Biochemist: The target is a DUF4265 domain-containing protein from Ramlibacter sp. WS9, possibly a single domain of it: MTCQSTRTHNSRLRLRRSCWWSGHLHVRHQAGLVETTNLTFALAVDDGWPPVAAEGLPCRPVADGFEVLVPPLFVKGLAVGDVIRVKSEVNGQVTEWETLRASANSTVWLMVQGVDLRQELDELRALGCNTSSFPGGQVHSIDVPSSLAIEELESRLDGKYSEEQVALAYPVWRRED

The starting design is a 63-residue minibinder: MRRERLTQEEAYRYFRETFSFPPLDTTPYIYERPGYRITVIVTIDRETGSVEVEIYEEELPER

How does it sit?

Structural biologist: The binder's helix and the following loop cover a hydrophobic surface around target W49, W109, M111 and F134. Its first strand pairs with the target backbone at T131 and S133, while arginines near its N-terminus form salt bridges with target E154 and D158. Every structure and binding outcome here is a computer prediction, with nothing measured.

Biochemist: Take that as the template, meaning the best design so far. What does Y29V+V53L do to the binder?

Structural biologist: Y29 lies in the first strand against target E55, L73, F74 and F134, hydrogen bonding to the backbone of A54. Binder V53, in the third strand, touches target N38. The pair is predicted to be harmful, and no reliable pose emerges. Valine may be too short to replace the ring, though V53L could also be responsible.

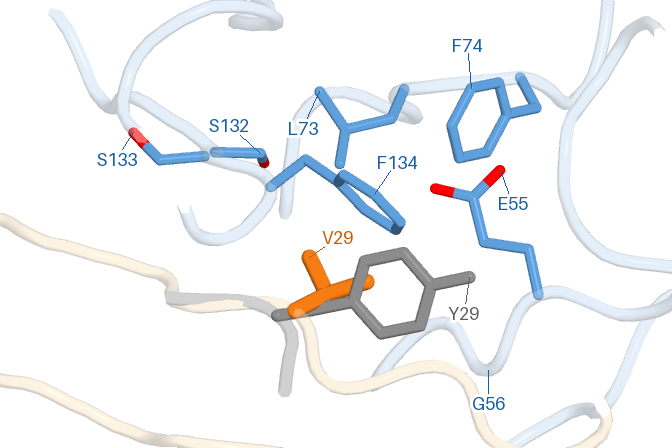
Y29V near target E55, L73, F74 and F134, with the old side chain gray, the new one orange and target residues blue. The close-ups each come from a single predicted structure, whose polar contacts are dashed; the text follows the consensus of the predictions, so the two can differ.

Biochemist: What about F19L?

Structural biologist: F19, in the helix, rests on target M111 and Q113. This mutation is predicted to be helpful and joins the template. Leucine keeps those partners and adds target W49 and Q138, while binder Y14 and T18 now reach target M111. A branched, flexible side chain probably nestles here better than a flat ring.

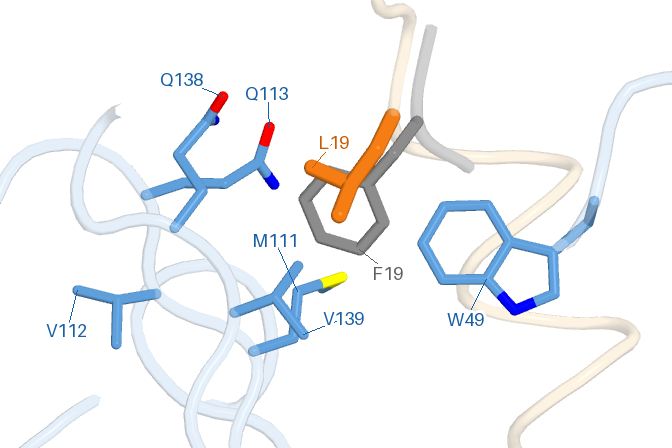
F19L with target W49, M111, Q113 and Q138.

Biochemist: And Y12H+F15Y+V53F?

Structural biologist: Helix residues Y12 and F15 both contact target W49 and W109, with Y12 also touching P50 and K76, and F15 touching M111. Binder V53 meets target N38. The combination is predicted to be very harmful, leaving no trustworthy pose. Added polarity on a greasy surface is a plausible cause, but so is the bulk at binder position 53.

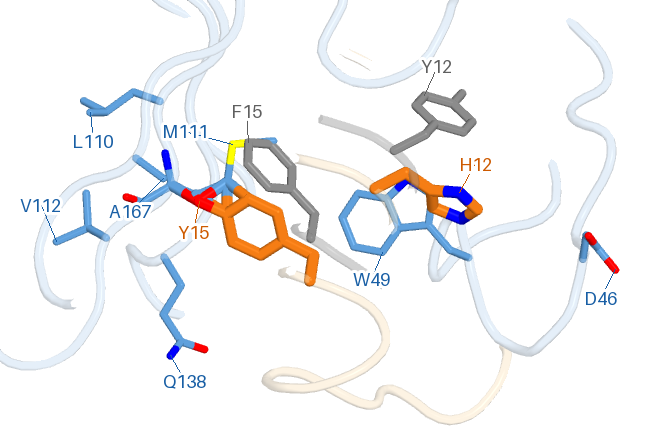
F15Y and Y12H near target D46, W49 and M111.

Biochemist: How does E9Y+E58D+E59K fare?

Structural biologist: E9, in the helix, forms a salt bridge with target K76, while E58 and E59 in the third strand only graze the region of target V27. This mutant is predicted to be severely harmful too. Tyrosine cannot make that salt bridge, but without a credible pose the cause stays open.

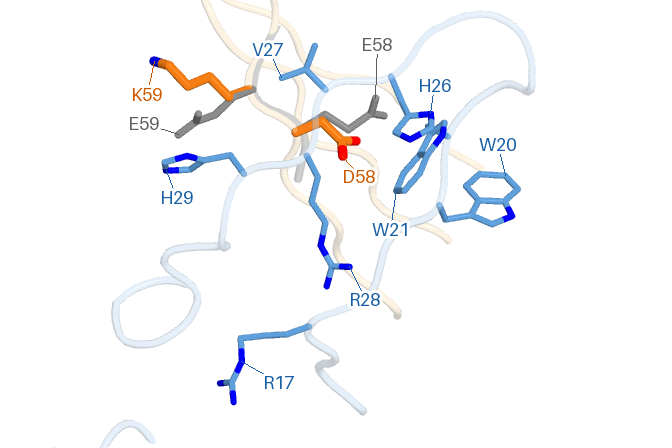
E58D and E59K near target H26, V27 and R28.

Biochemist: What happens with I30T?

Structural biologist: I30, in the first strand, pairs with target S133 through its backbone. The prediction is that threonine is very harmful. The pairing survives, although binder T48 and G49 lose backbone hydrogen bonds to target N91 and Q93. The local contacts don't explain the drop; perhaps isoleucine supports the binder's own fold.

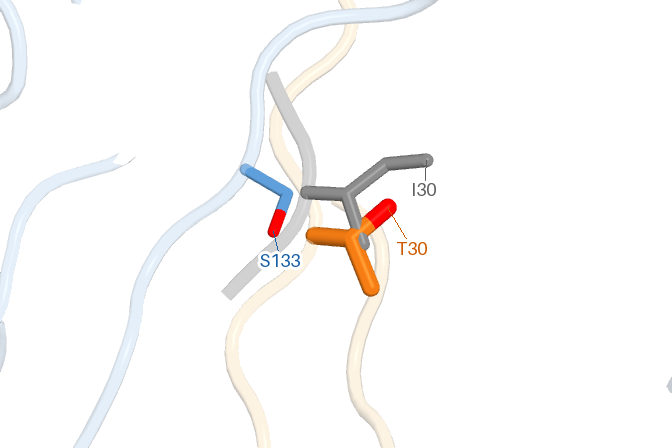
I30T beside target S133.

Biochemist: And T18S+V53A?

Structural biologist: T18 sits in the helix against target M111, and V53 against target N38. Shrinking both is predicted to be strongly harmful. Serine still touches target M111, but alanine scarcely reaches N38 and T40. Thinner packing by the third strand may be the cost, though neither mutation is isolated.

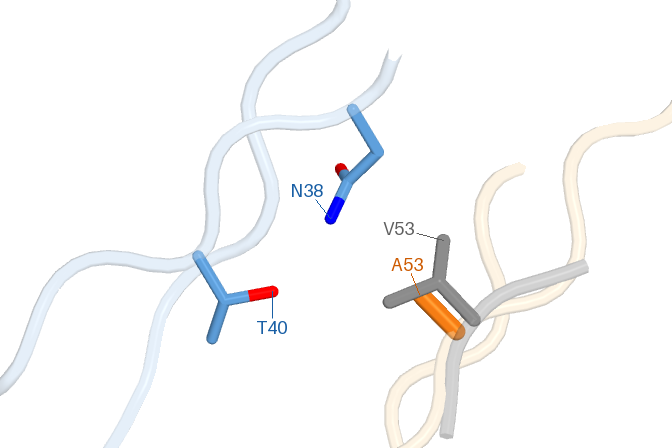
V53A with target N38 and T40.

Biochemist: What of P23F+Y29F?

Structural biologist: P23, in the loop after the helix, has no consistent partner. Y29 lies on target E55, L73, F74 and F134 and bonds to the A54 backbone. Together the mutations are predicted to be helpful, and both enter the template. F23 reaches target V45, P51, V52 and A53, and binder L24 gains a backbone hydrogen bond to target P51. F29 gives up its hydrogen bond but keeps its packing. The newly covered hydrophobic patch is a likely benefit, although the credit can't be divided.

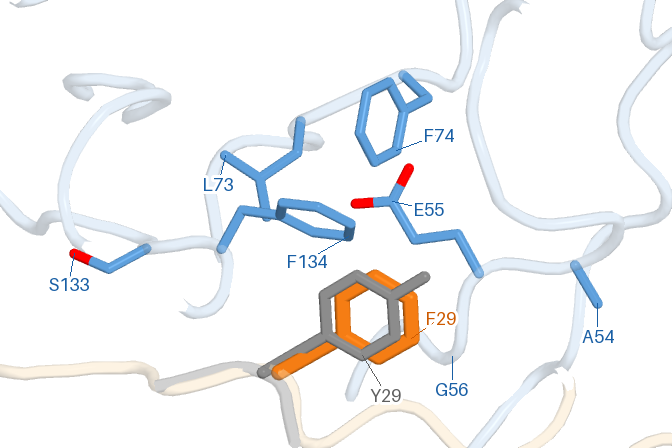
Y29F with target A54, E55, L73, F74 and F134.

Biochemist: How about L6V+Y56W+E57D?

Structural biologist: L6, just before the helix, contacts target L168 and A169 and pairs with the Y170 backbone. In the third strand, Y56 touches target L15 and E57 brushes L15 and R17. The set is predicted to be very harmful. The pose moves: V6 retains only target A169, W56 grazes Q4, and D57 meets S18. Binder R5 loses its salt bridge to target E154, so a loosened N-terminal segment may be responsible.

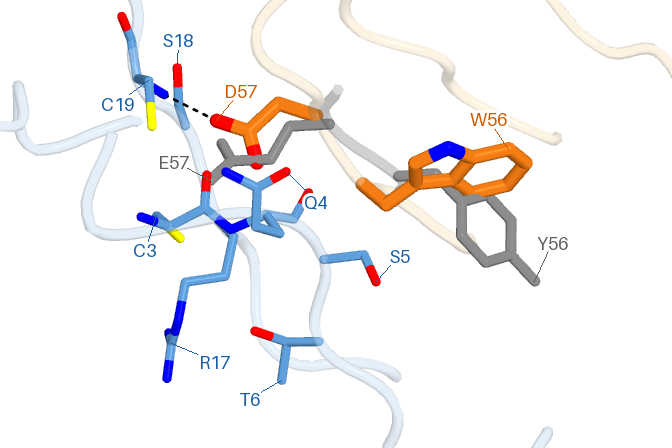
E57D and Y56W near target Q4, R17 and S18.

Biochemist: And T18E+Y56R?

Structural biologist: T18 rests on target M111, and Y56 on target L15. This pair is predicted to be harmless, with no real gain, so the template stays. E18 still touches target M111, while R56 finds no lasting partner. The tyrosine's contact seems dispensable.

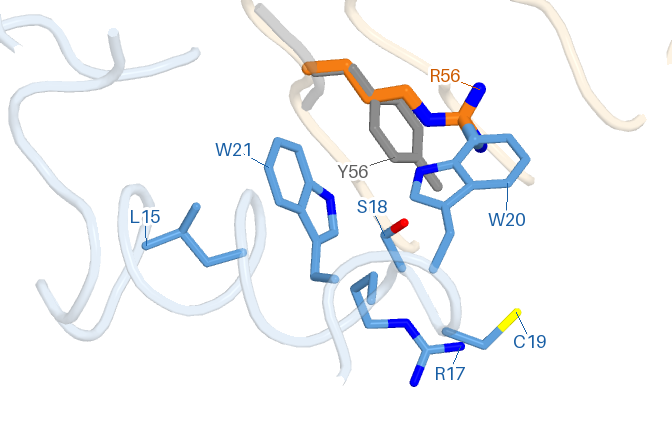
Y56R near target L15, R17 and S18.

Biochemist: What does F15M do?

Structural biologist: F15 lies among target W49, W109 and M111. Methionine is predicted to be neutral and isn't adopted here. It keeps those partners and adds target V139, while binder T18 loses target M111 and binder L19 loses target W49. The site apparently accepts a flexible hydrophobic side chain as readily as a ring.

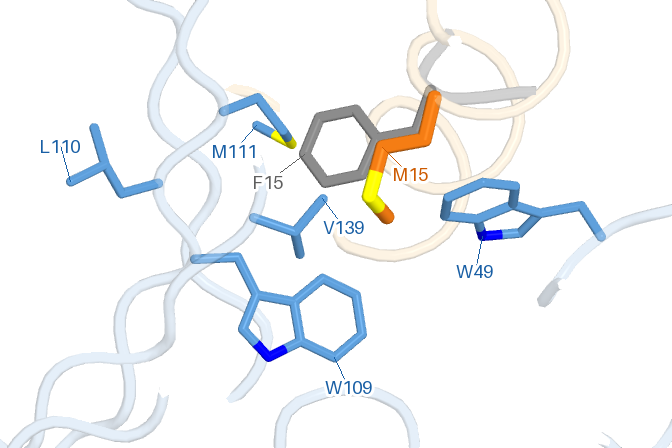
F15M with target W49, W109, M111 and V139.

Biochemist: What about L24I+G49I?

Structural biologist: Loop residue L24 touches target V52 and F134 and pairs with the P51 backbone. Binder G49, in the third strand, makes a backbone hydrogen bond to target Q93. These mutations are predicted to be highly harmful. I24 keeps leucine's contacts, but I49 loses the bond and only skims target N91 and Q93. That casts suspicion on replacing glycine, which can adopt backbone angles that isoleucine cannot.

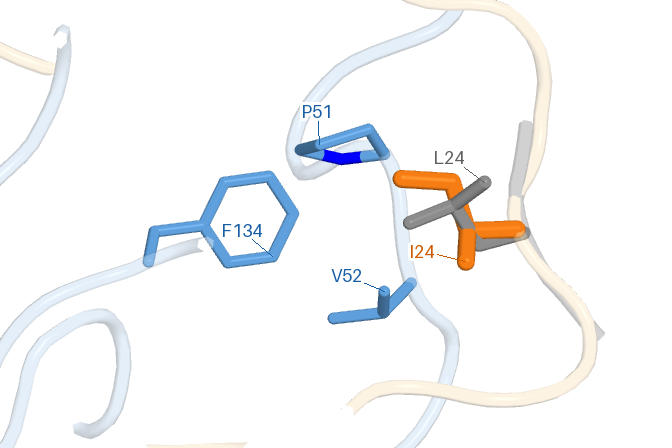
L24I with target P51, V52 and F134.

Biochemist: And Q8E?

Structural biologist: Q8, early in the helix, contacts target K76, W109 and P171 and hydrogen bonds to the G77 backbone. The swap is predicted to make little difference, leaving the template as it is. Glutamate has a similar shape and keeps the same contacts, with no salt bridge to target K76 appearing.

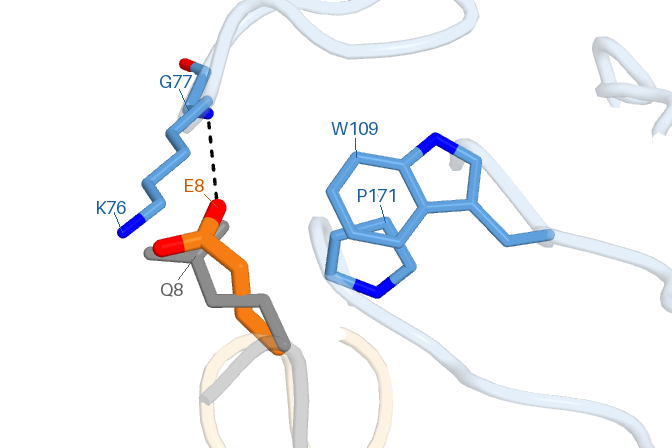
Q8E with target K76, G77, W109 and P171.

Biochemist: How does T18L fare?

Structural biologist: T18 leans on target M111. Leucine there is predicted to be very harmful. It still touches that methionine, but binder R5 trades its salt bridge with target E154 for one with D177, and binder L6 loses its backbone bond to target Y170. Glutamate was tolerated at this position alongside Y56R, so size alone is a poor explanation, and the local contacts offer no better one.

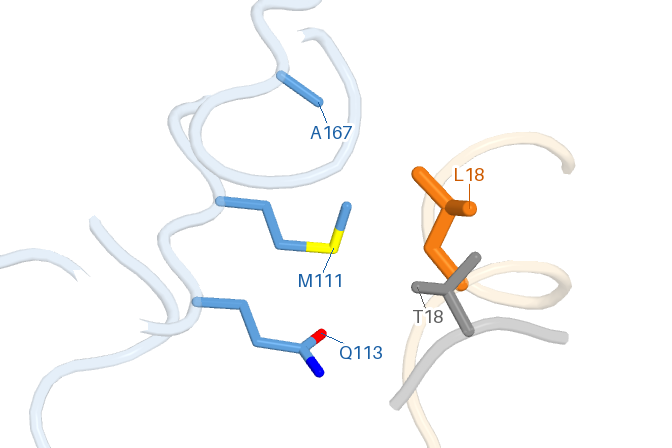
T18L near target M111, Q113 and A167.

Biochemist: And E9L?

Structural biologist: E9 makes the salt bridge to target K76. Its replacement is predicted to be harmless but no improvement, so it isn't kept. The pose shifts, with L9 pairing with the backbone of target L168 and binder F15 meeting target Q113, E164 and A167. The salt bridge looks expendable, though the rearrangement clouds that reading.

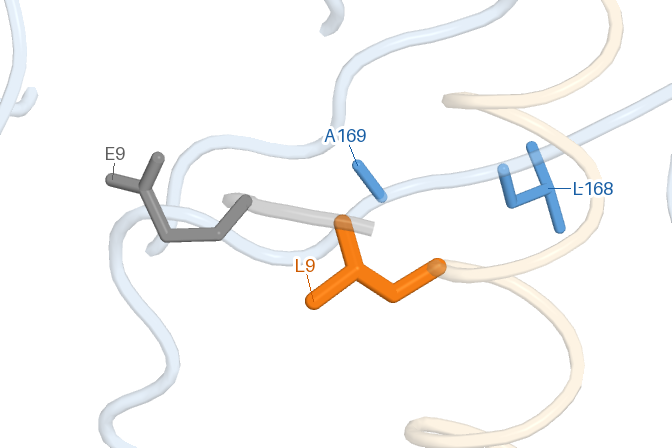
E9L near target L168 and A169, with the old binder laid onto the new pose.

Biochemist: What happens with Y12W+F15M+F21L?

Structural biologist: Y12 contacts target W49, P50, K76 and W109 and bonds to the F74 backbone. F15 touches target W49, W109 and M111, and loop residue F21 touches target W49, P51, F134 and V139. The trio is predicted to be helpful and becomes the template. W12 now packs against target F74 in place of the hydrogen bond, M15 adds target V139, and L21 keeps its partners. Binder R16 gains a salt bridge to target D47. F15M alone was neutral, so the benefit probably involves the broader ring at 12, the leucine at 21, or their joint fit around target W49.

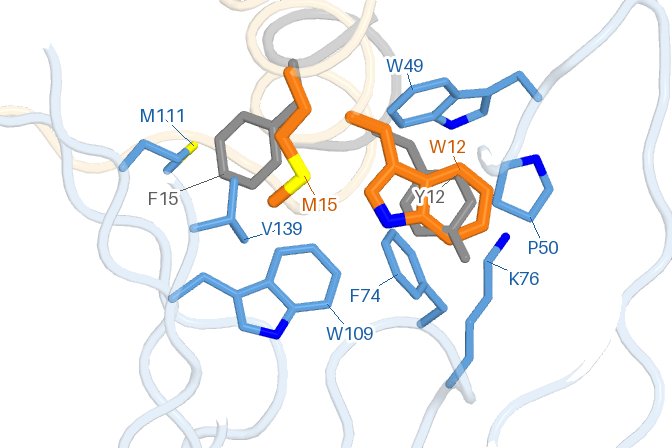
Y12W and F15M with target W49, F74, K76, W109 and M111.

Biochemist: What about E32T+G49K?

Structural biologist: E32, in the first strand, forms a salt bridge with target R125 and pairs with the T131 backbone. Binder G49 bonds to target Q93. This mutant is predicted to be seriously harmful. The pose moves, T32 merely rests against target R125, and K49 has no stable partner. Binder R5 also loses its bridge to target E154. Either mutation could have released an anchor.

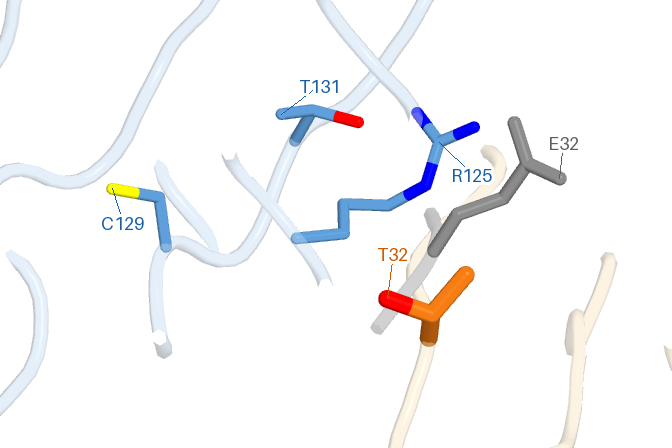
E32T with target R125, C129 and T131.

Biochemist: And L21W+I44L+E52T?

Structural biologist: L21 sits among target W49, P51, F134 and V139, and I44 in the second strand touches target A53. Binder E52, in the third, contacts target R7, hydrogen bonds to H9 and forms a salt bridge with R14. The prediction is again very harmful. W21 keeps the same partners, but L44 hardly reaches target A53 and T52 loses its contacts. Removing an acid from that basic patch is a likely cost, though tryptophan may also crowd its site.

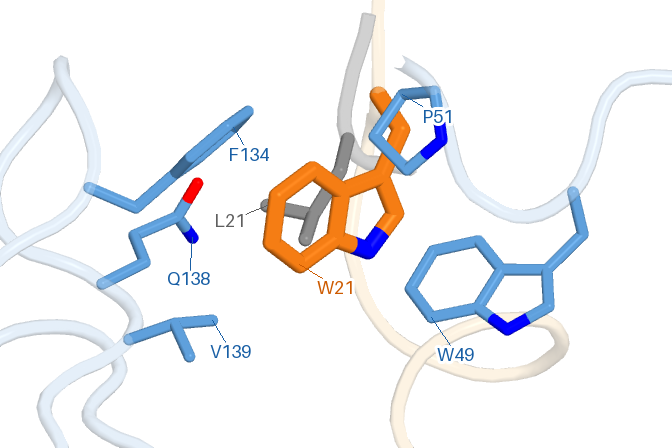
L21W with target W49, P51, F134 and V139.

Biochemist: How about L21V+R33Y?

Structural biologist: L21 occupies that same hydrophobic site, while R33 in the first strand only brushes target R125 and N130. The pair is predicted to be neutral and is left out. V21 no longer reaches target V139, but Y33 gains target V27, R28 and H29 and packs against N130. Loss and gain may cancel.

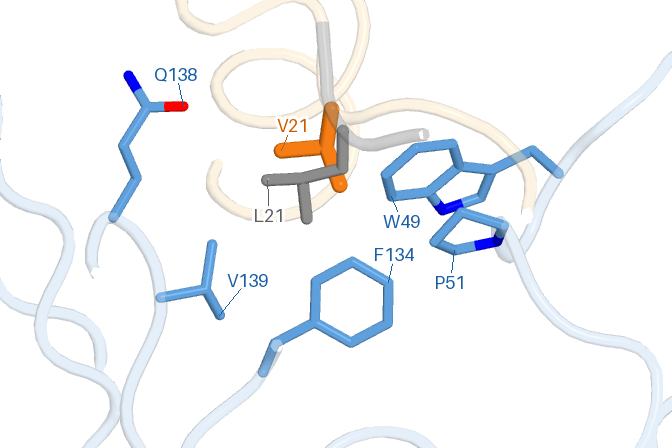
L21V with target W49, P51, F134 and V139.

Biochemist: And P22E+L24R+E57D?

Structural biologist: Loop residue P22 grazes target P51 and F134, and L24 touches target F134 and P135 while pairing with the P51 backbone. E57 skims target V27 and L33. These changes are predicted to be harmless, with no advantage over the template. E22 stays marginal and D57 has no steady partner. R24 keeps leucine's contacts, perhaps using the nonpolar stretch of its side chain.

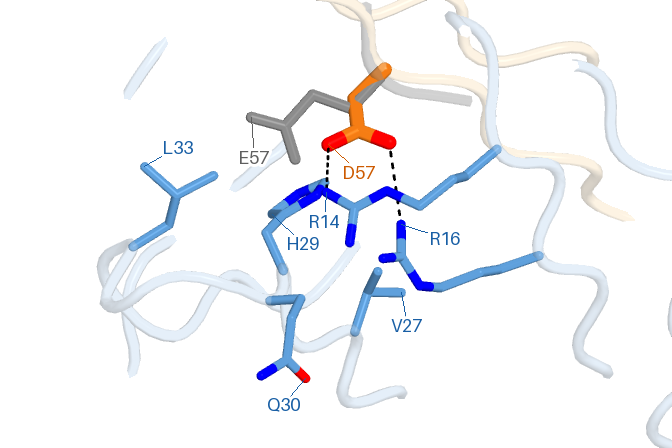
E57D near target V27, Q30 and L33.

Biochemist: Which design comes out best?

Structural biologist: The one carrying Y12W+F15M+F19L+F21L+P23F+Y29F, predicted to bind far better than the start and with a confidently modelled interface: MRRERLTQEEAWRYMRETLSLPFLDTTPFIYERPGYRITVIVTIDRETGSVEVEIYEEELPER

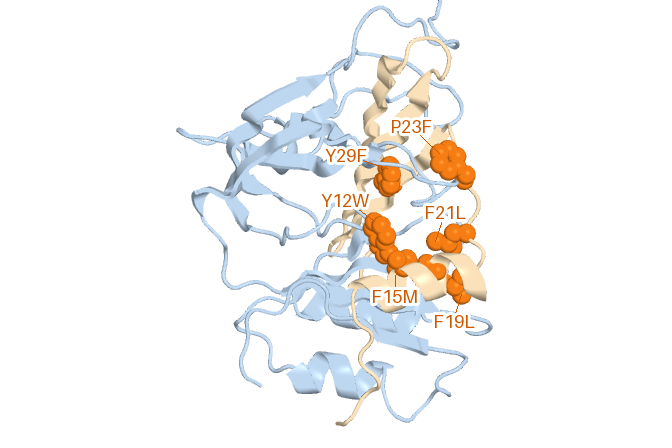
The final complex, with the target pale blue, the binder pale orange and side chains that differ from the start as orange spheres.

Biochemist: So what does this target want from a binder?

Structural biologist: The predictions favor hydrophobic cover over target W49, W109, M111 and F134: a broad aromatic at binder position 12, methionine or phenylalanine at 15, and leucine at 19 and 21. They also favor phenylalanine at binder 23, against target P51 and V52, and a ring at binder 29, against target E55 and L73.

Around that core, they favor keeping the backbone pairing of binder I30 and E32, glycine at binder 49, and the salt bridges from binder R5, E32 and E52 to target E154, R125 and R14 respectively. Binder positions 8, 22, 24, 56 and 57 seem more forgiving.

The clearest things to avoid are I30T and T18L, each predicted to be very harmful alone. Polar additions at binder 12 and 15, valine at 29, and replacing G49 or V53 also look risky, although those appear only in combination with other mutations.